Scientist: The target is the hydrogenase maturation factor HypA: MLINESTVMHEMSIAQNIMDLCLEEGKKAKAEKIIKINIRIGRLTGIVSDSLTFCFDIMKEGTIADNAEMMIITNPVRLRCKKCETEYVVDDLPWMCANCDSLRYSIISGNEFYIESIELE

The starting antibody Fv is: VH: QVQLVESGPALVKPTQTLTLTCSFSGFSLTEKFIFVSWIRQPPGKALEWLALIASKDSKRYSSSLKTRLTISKDTSKSQVVLTMTNMDPVDTATYYCARTKYDLDDGTGAIDLWGRGTLVTVSS VL: QPVLTQPPSASGTPGQRVTISCSGSSSNIGVFSVSWYQQVPGTAPKLLIYGNSNRPSGVPDRFSGSKSATSASLAISGLQSEDEADYYCAASDRDVVFSAVFGGGTKLTVL

Modelled complex:
Amino acid sequence: MLINESTVMHEMSIAQNIMDLCLEEGKKAKAEKIIKINIRIGRLTGIVSDSLTFCFDIMKEGTIADNAEMMIITNPVRLRCKKCETEYVVDDLPWMCANCDSLRYSIISGNEFYIESIELE
Amino acid sequence: QVQLVESGPALVKPTQTLTLTCSFSGFSLTEKFIFVSWIRQPPGKALEWLALIASKDSKRYSSSLKTRLTISKDTSKSQVVLTMTNMDPVDTATYYCARTKYDLDDGTGAIDLWGRGTLVTVSS
Amino acid sequence: QPVLTQPPSASGTPGQRVTISCSGSSSNIGVFSVSWYQQVPGTAPKLLIYGNSNRPSGVPDRFSGSKSATSASLAISGLQSEDEADYYCAASDRDVVFSAVFGGGTKLTVL
């Protein structure tokens, strides 16, 4: 389940989009409750997970998600070296190839944001 | 009459725990995105946000002070309680209880109602 | 220590227009709306502007606000002696959504 988002969106708008998607899926499945929502967020999105969870916890009140737990996993920045094609994960700058020290890269992941799974009852 | 009134000690000794109570009327914390917040202002200095509490016991704390702060509510009494541990003379300030309202559609929010404030002095 | 930057003082004569600036960053004003508070010495702050430019009921239309990028401005037209007060800008921050970060305040003197 993919969440389409703008780089200018803040955590309140993102939480509303997640809520709408989760409630829609619960309705389709005729679920009585949403138990857990597993979210993947790339580090390059700049989304603050704690703020996102706070917004969701307020919005879920009085819905079938009222007792749902939002679980967020932050995906690392994964690069591919343009010189040697090695794929590597980076934390902090500078981003250098783990094999050949090249500073030239393409981004494999780190900008994604999606619902990985929803647990229903 | 919508209002908030702070109560608590005017004088606290260093290392003691401060307990402040906010009694509010004319609105309810059962509404989403209506919060009770605490803000302080040292004499002659700027406002500093401390904490908030929302409808379902959701809470937020100042990053720099979160290890010293606890906020709670008693909905049956329309009260919010703030505790702050290990008080120091630099914590001398007027402490305000306030209502914060946010509009979900556009993310606008503000502190639209303030209590009168209560001065807390931390002596040496 | 204030997160948002305001000039420490401003002044004007009755009838003039005065502006007060507020400078922030992409983590606060760049993402969240700005509110302004008026504080008469010895009293609690009062909401003056919210949502960048909206006036709550009871605030005269001579007070106006605007925002551009990571900065905001409060304008007071037709300055009156009772406008002498401290003025604070505020916005939330991405690190603690629904918190408030404040400017250092601007003392407005009416000459």

Where do they meet?

Colleague: On a mostly helical patch of HypA, where hydrophobic Met12, Phe54, Ile58 and Met59 sit alongside acidic Glu11, Asp50, Glu61 and Asp66. Binder residues carry VH or VL, numbered sequentially along each chain; unprefixed residues are HypA's. All structures and binding effects here are computed and would need confirming by experiment.

Scientist: How would binding shift with VH leucine 104 to glutamine?

Colleague: It would probably strengthen. In CDR-H3, leucine rests against Met12 and Met59. Glutamine keeps the Met12 contact and hydrogen-bonds to Gln16, which may outweigh a lost bond between VH Arg60 and Ser51. This becomes the baseline, the design that further steps build on.

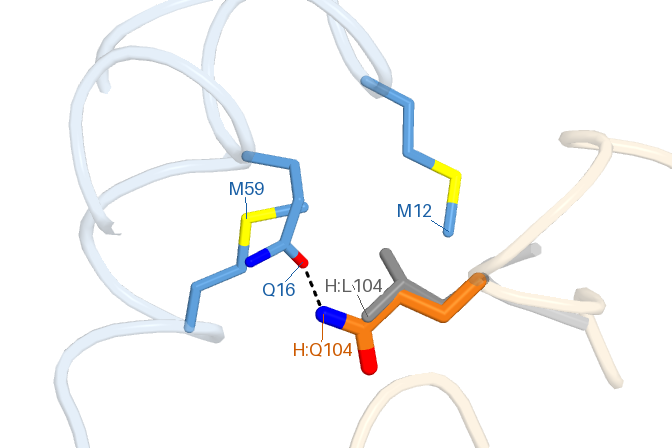
VH leucine 104 to glutamine beside Met12, Gln16 and Met59, with the old side chain gray, the new orange and target residues blue. The close-ups each come from a single predicted structure, whose polar contacts are dashed; the text goes by what most predictions agree on, which may be fewer bonds.

Scientist: Which direction does binding move with VH phenylalanine 33 to valine plus VL phenylalanine 98 to glutamate?

Colleague: Sharply downward, by prediction. Together the rings cover Met12, Phe54, Cys55, Ile58 and Met59. The variant cannot be placed reliably, but shrinking one side chain and charging the other plausibly spoils that hydrophobic fit.

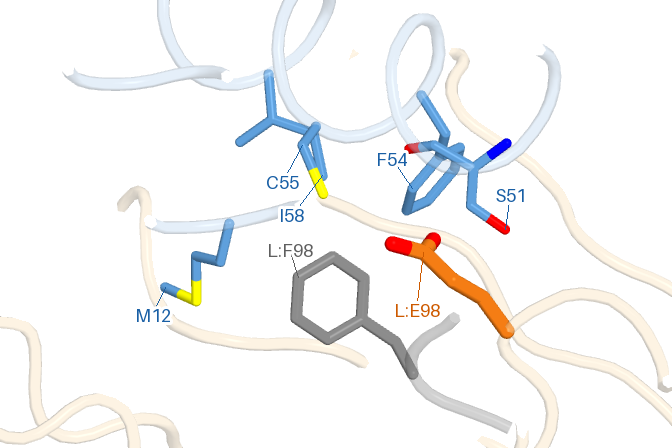
VL phenylalanine 98 to glutamate, overlaid on the earlier pose, with Met12, Phe54 and Cys55.

Scientist: Does VL valine 96 to histidine damage the interface?

Colleague: No, it likely benefits binding, and it carries forward. Either side chain only grazes Ser51. Nearby in CDR-L3, VL Val97 gains contact with Phe54 while VL Arg94 loses a bond to Met9's backbone, so the cause is unclear.

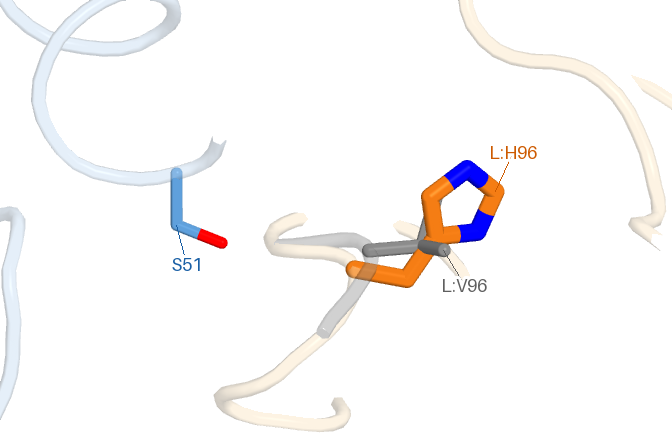
VL valine 96 to histidine near Ser51.

Scientist: How would binding respond to VL phenylalanine 32 to asparagine?

Colleague: It would probably not shift, so the baseline stays. This CDR-L1 position trades packing against His10 for a hydrogen bond to Val8's backbone. Gains elsewhere seem offset by losses at Met59 and Glu61.

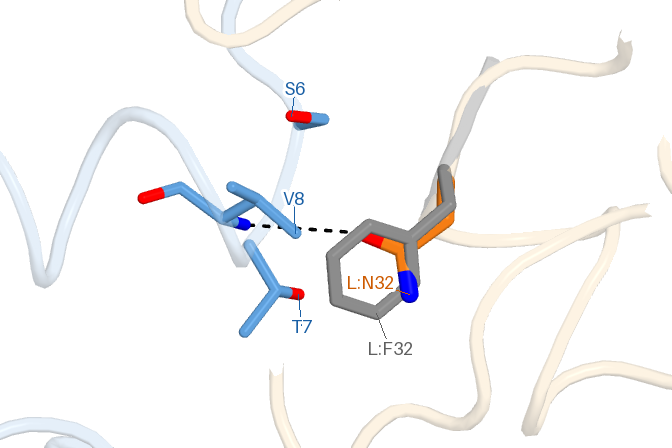
VL phenylalanine 32 to asparagine near Ser6, Thr7 and Val8, with the old binder overlaid on the new pose.

Scientist: Which way does it go with VH glutamine 104 to isoleucine and VL valine 97 to histidine?

Colleague: Downward, in the prediction. Isoleucine cannot keep the Gln16 hydrogen bond, and histidine lies against Val48 and Ser51, giving up valine's contacts with Phe54 and Cys55. The pose also shifts, and either substitution could be responsible.

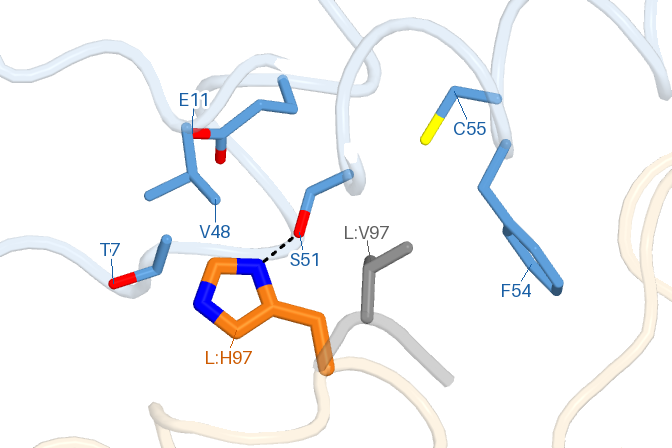
VL valine 97 to histidine among Val48, Ser51, Phe54 and Cys55.

Scientist: Does VH aspartate 103 to methionine harm the interface?

Colleague: No, binding likely holds. Both residues scarcely reach Met12, which may be why removing the charge matters little. The baseline keeps aspartate.

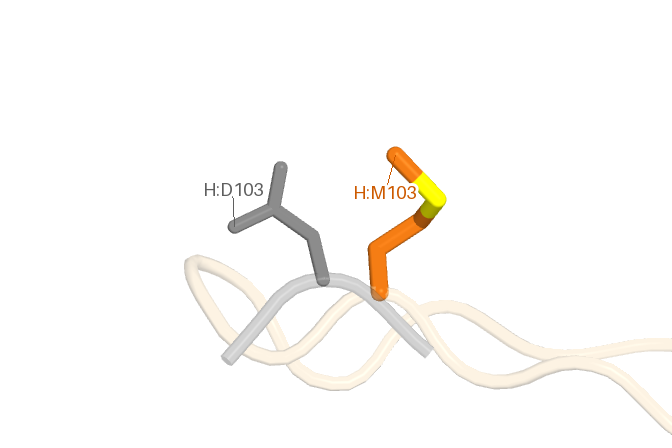
VH aspartate 103 to methionine, with no target residue close enough to draw.

Scientist: What would VH leucine 52 to isoleucine do to binding?

Colleague: It would likely weaken it. Isoleucine meets Phe54, which leucine only brushes, but its CDR-H2 neighbor VH Lys56 loses a hydrogen bond to Asp66's backbone. Branching nearer the main chain may disturb the loop.

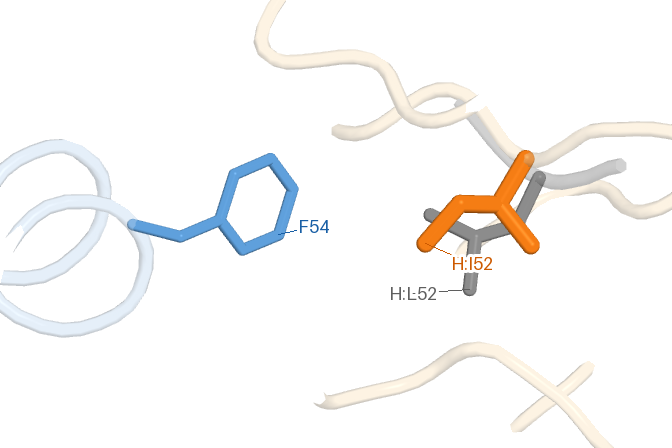
VH leucine 52 to isoleucine beside Phe54.

Scientist: Where does binding move with VH serine 58 to arginine and VL phenylalanine 32 to tyrosine?

Colleague: Upward, as computed, and both join the baseline. Arginine retains serine's Phe54 contact, bonds to Asp57's backbone and forms a salt bridge with Glu61, despite the positive Lys60 nearby. Tyrosine keeps a ring against His10 and adds hydrogen bonds to Glu11's side chain and backbone. Both appear to suit the site's acidic residues, though their contributions cannot be separated.

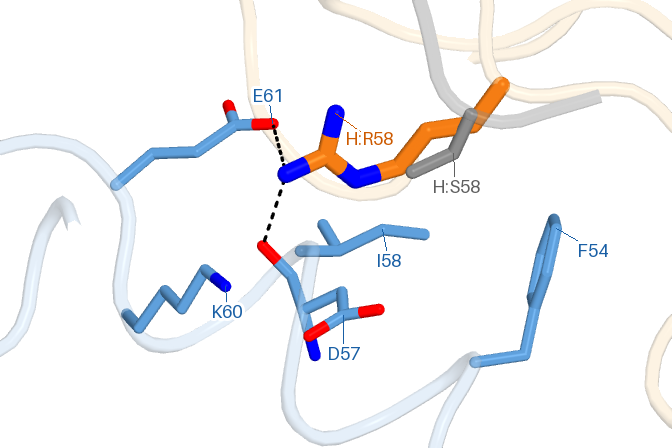
VH serine 58 to arginine with Phe54, Asp57, Lys60 and Glu61.

Scientist: Is the interface hurt by VH serine 55 to methionine with VH arginine 58 to asparagine?

Colleague: Yes, binding likely suffers. Methionine touches Glu61 without serine's hydrogen bond, and asparagine meets Phe54 and Ile58 without arginine's salt bridge. Glu61 loses two polar partners, which packing apparently cannot replace.

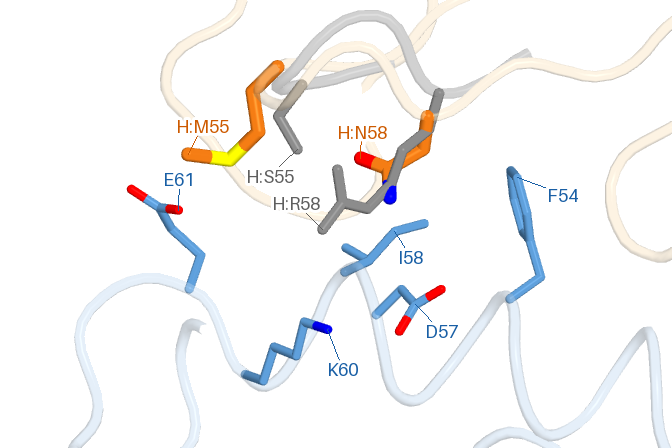
VH serine 55 to methionine and arginine 58 to asparagine, with Phe54, Ile58 and Glu61.

Scientist: How would binding shift with VH lysine 32 to asparagine?

Colleague: It would likely weaken greatly. This CDR-H1 lysine lies along Ile58, Met59 and Glu61, hydrogen-bonding to the backbones of the latter two. Asparagine keeps only the Ile58 contact, presumably because it is too short to reach further.

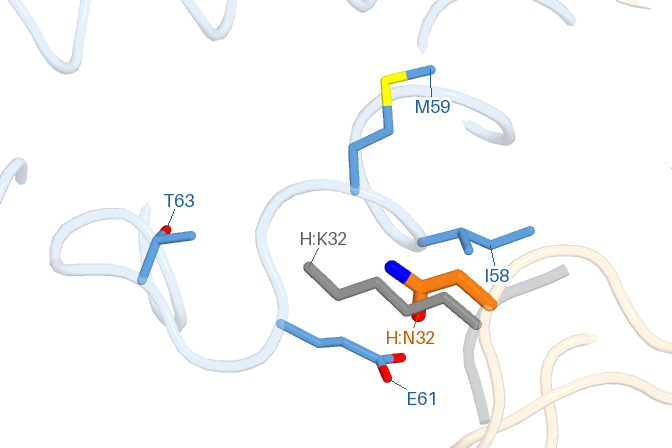
VH lysine 32 to asparagine beside Ile58, Met59 and Glu61.

Scientist: Which direction does it take with VH tyrosine 102 to aspartate and VH glutamine 104 to tryptophan?

Colleague: The predicted direction is down. Both positions largely lose Met12, and glutamine's contacts with Gln16 and Met59 disappear, as does the salt bridge from VH Arg60 to Asp50. Aspartate may be too polar here, or tryptophan too bulky.

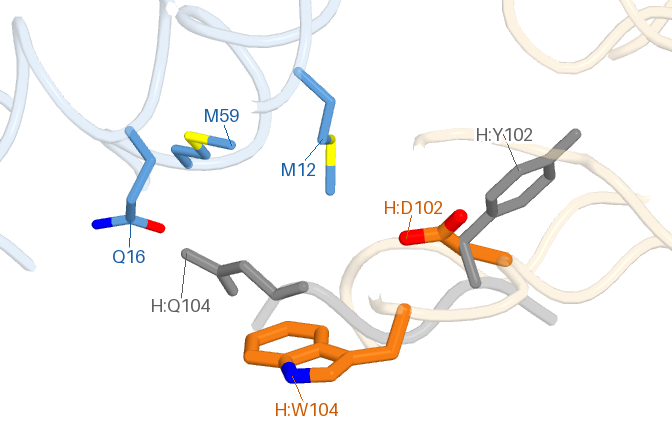
VH tyrosine 102 to aspartate and glutamine 104 to tryptophan, with Met12, Gln16 and Met59.

Scientist: Does VH lysine 32 to arginine with VH serine 55 to asparagine damage the interface?

Colleague: Yes, binding likely suffers badly. Asparagine preserves serine's hydrogen bond to Glu61, but arginine keeps only the Ile58 contact and the bond to Met59's backbone, losing Glu61. That suggests positive charge alone cannot replace lysine's fit, although this step does not isolate it.

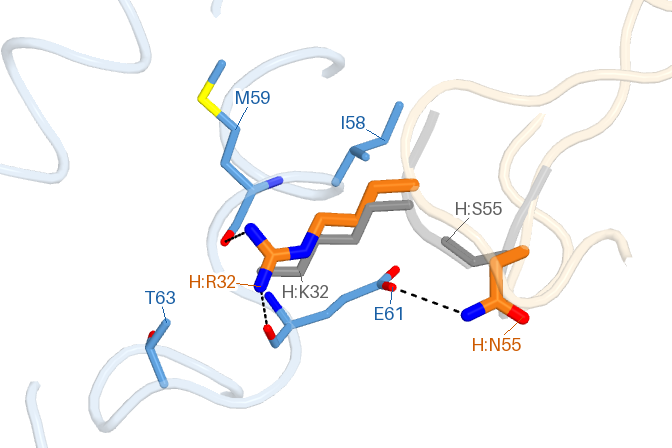
VH lysine 32 to arginine and serine 55 to asparagine, with Ile58, Met59 and Glu61.

Scientist: How would binding change with VH lysine 56 to arginine and VL histidine 96 back to valine?

Colleague: It would probably strengthen, and both carry forward. Arginine, like lysine, touches Glu61 and pairs with Asp66, while VL position 96 still only skims Ser51. VH Arg60 regains its Ser51 bond, but the substituted residues' own contacts do not explain the gain.

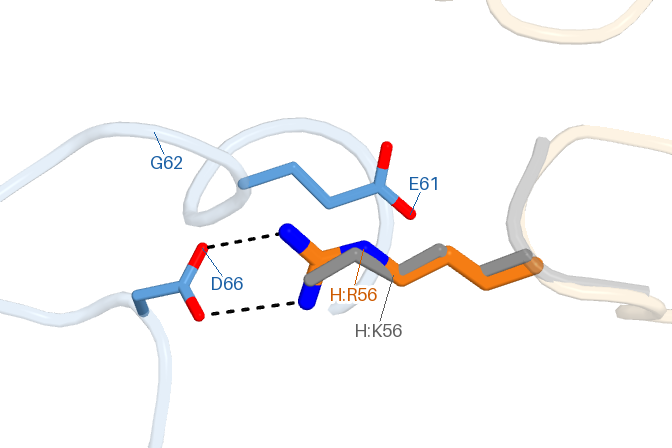
VH lysine 56 to arginine near Glu61, Gly62 and Asp66.

Scientist: Which way does binding move with VH phenylalanine 35 to isoleucine and VH arginine 56 to histidine?

Colleague: Steeply downward, by prediction, with no dependable pose. Isoleucine may lose the ring's contact with Ile58, and histidine, shorter and mostly neutral, would struggle to keep the Asp66 salt bridge.

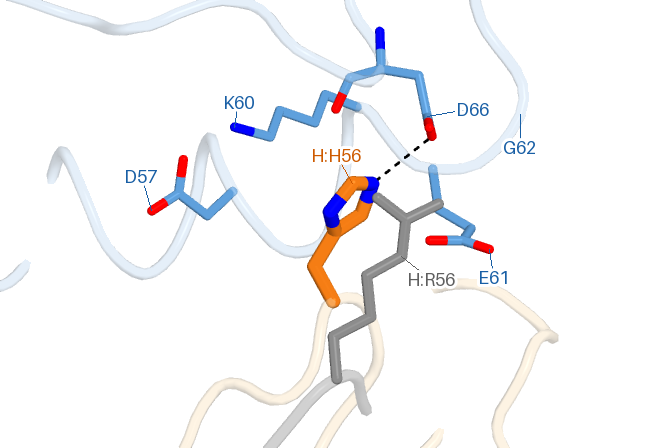
VH arginine 56 to histidine with Glu61, Gly62 and Asp66.

Scientist: Which design comes out best overall?

Colleague: The one carrying VH Arg56, VH Arg58, VH Gln104 and VL Tyr32: VH: QVQLVESGPALVKPTQTLTLTCSFSGFSLTEKFIFVSWIRQPPGKALEWLALIASRDRKRYSSSLKTRLTISKDTSKSQVVLTMTNMDPVDTATYYCARTKYDQDDGTGAIDLWGRGTLVTVSS VL: QPVLTQPPSASGTPGQRVTISCSGSSSNIGVYSVSWYQQVPGTAPKLLIYGNSNRPSGVPDRFSGSKSATSASLAISGLQSEDEADYYCAASDRDVVFSAVFGGGTKLTVL

It is predicted to bind far better than the start, with a confidently modelled interface.

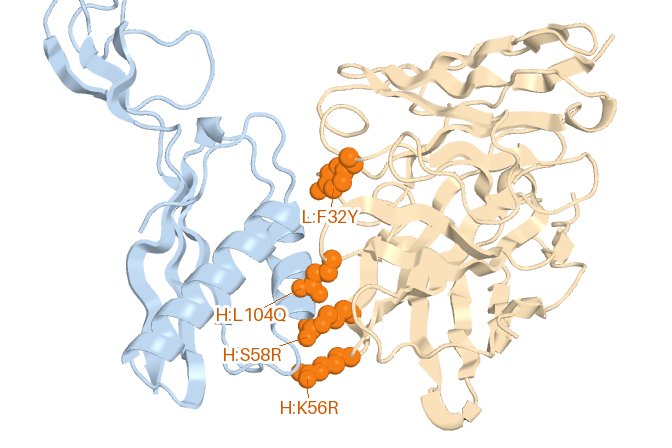
The final complex, with HypA pale blue, the binder pale orange and side chains differing from the start as orange spheres.

Scientist: So what does this target want from a binder?

Colleague: The predictions favor hydrophobic cover over Met12, Phe54, Cys55, Ile58 and Met59, supplied by VH Phe33, VH Phe35, VL Val97 and VL Phe98. Around that, they favor long positive side chains: VH Lys32 reaching the backbone of Met59 and Glu61, VH Arg56 at Asp66 and VH Arg58 at Glu61. VH Arg60 and VL Arg94 pair with Asp50 and Glu11, though neither is varied here. Polar groups complete the fit, with VH Ser55 bonding to Glu61, VH Gln104 to Gln16 and VL Tyr32 to Glu11.

They argue against shortening VH Lys32 or putting isoleucine at VH position 52. Paired substitutions also caution against shrinking or charging the central rings, and against trading hydrogen bonds and salt bridges for bulk.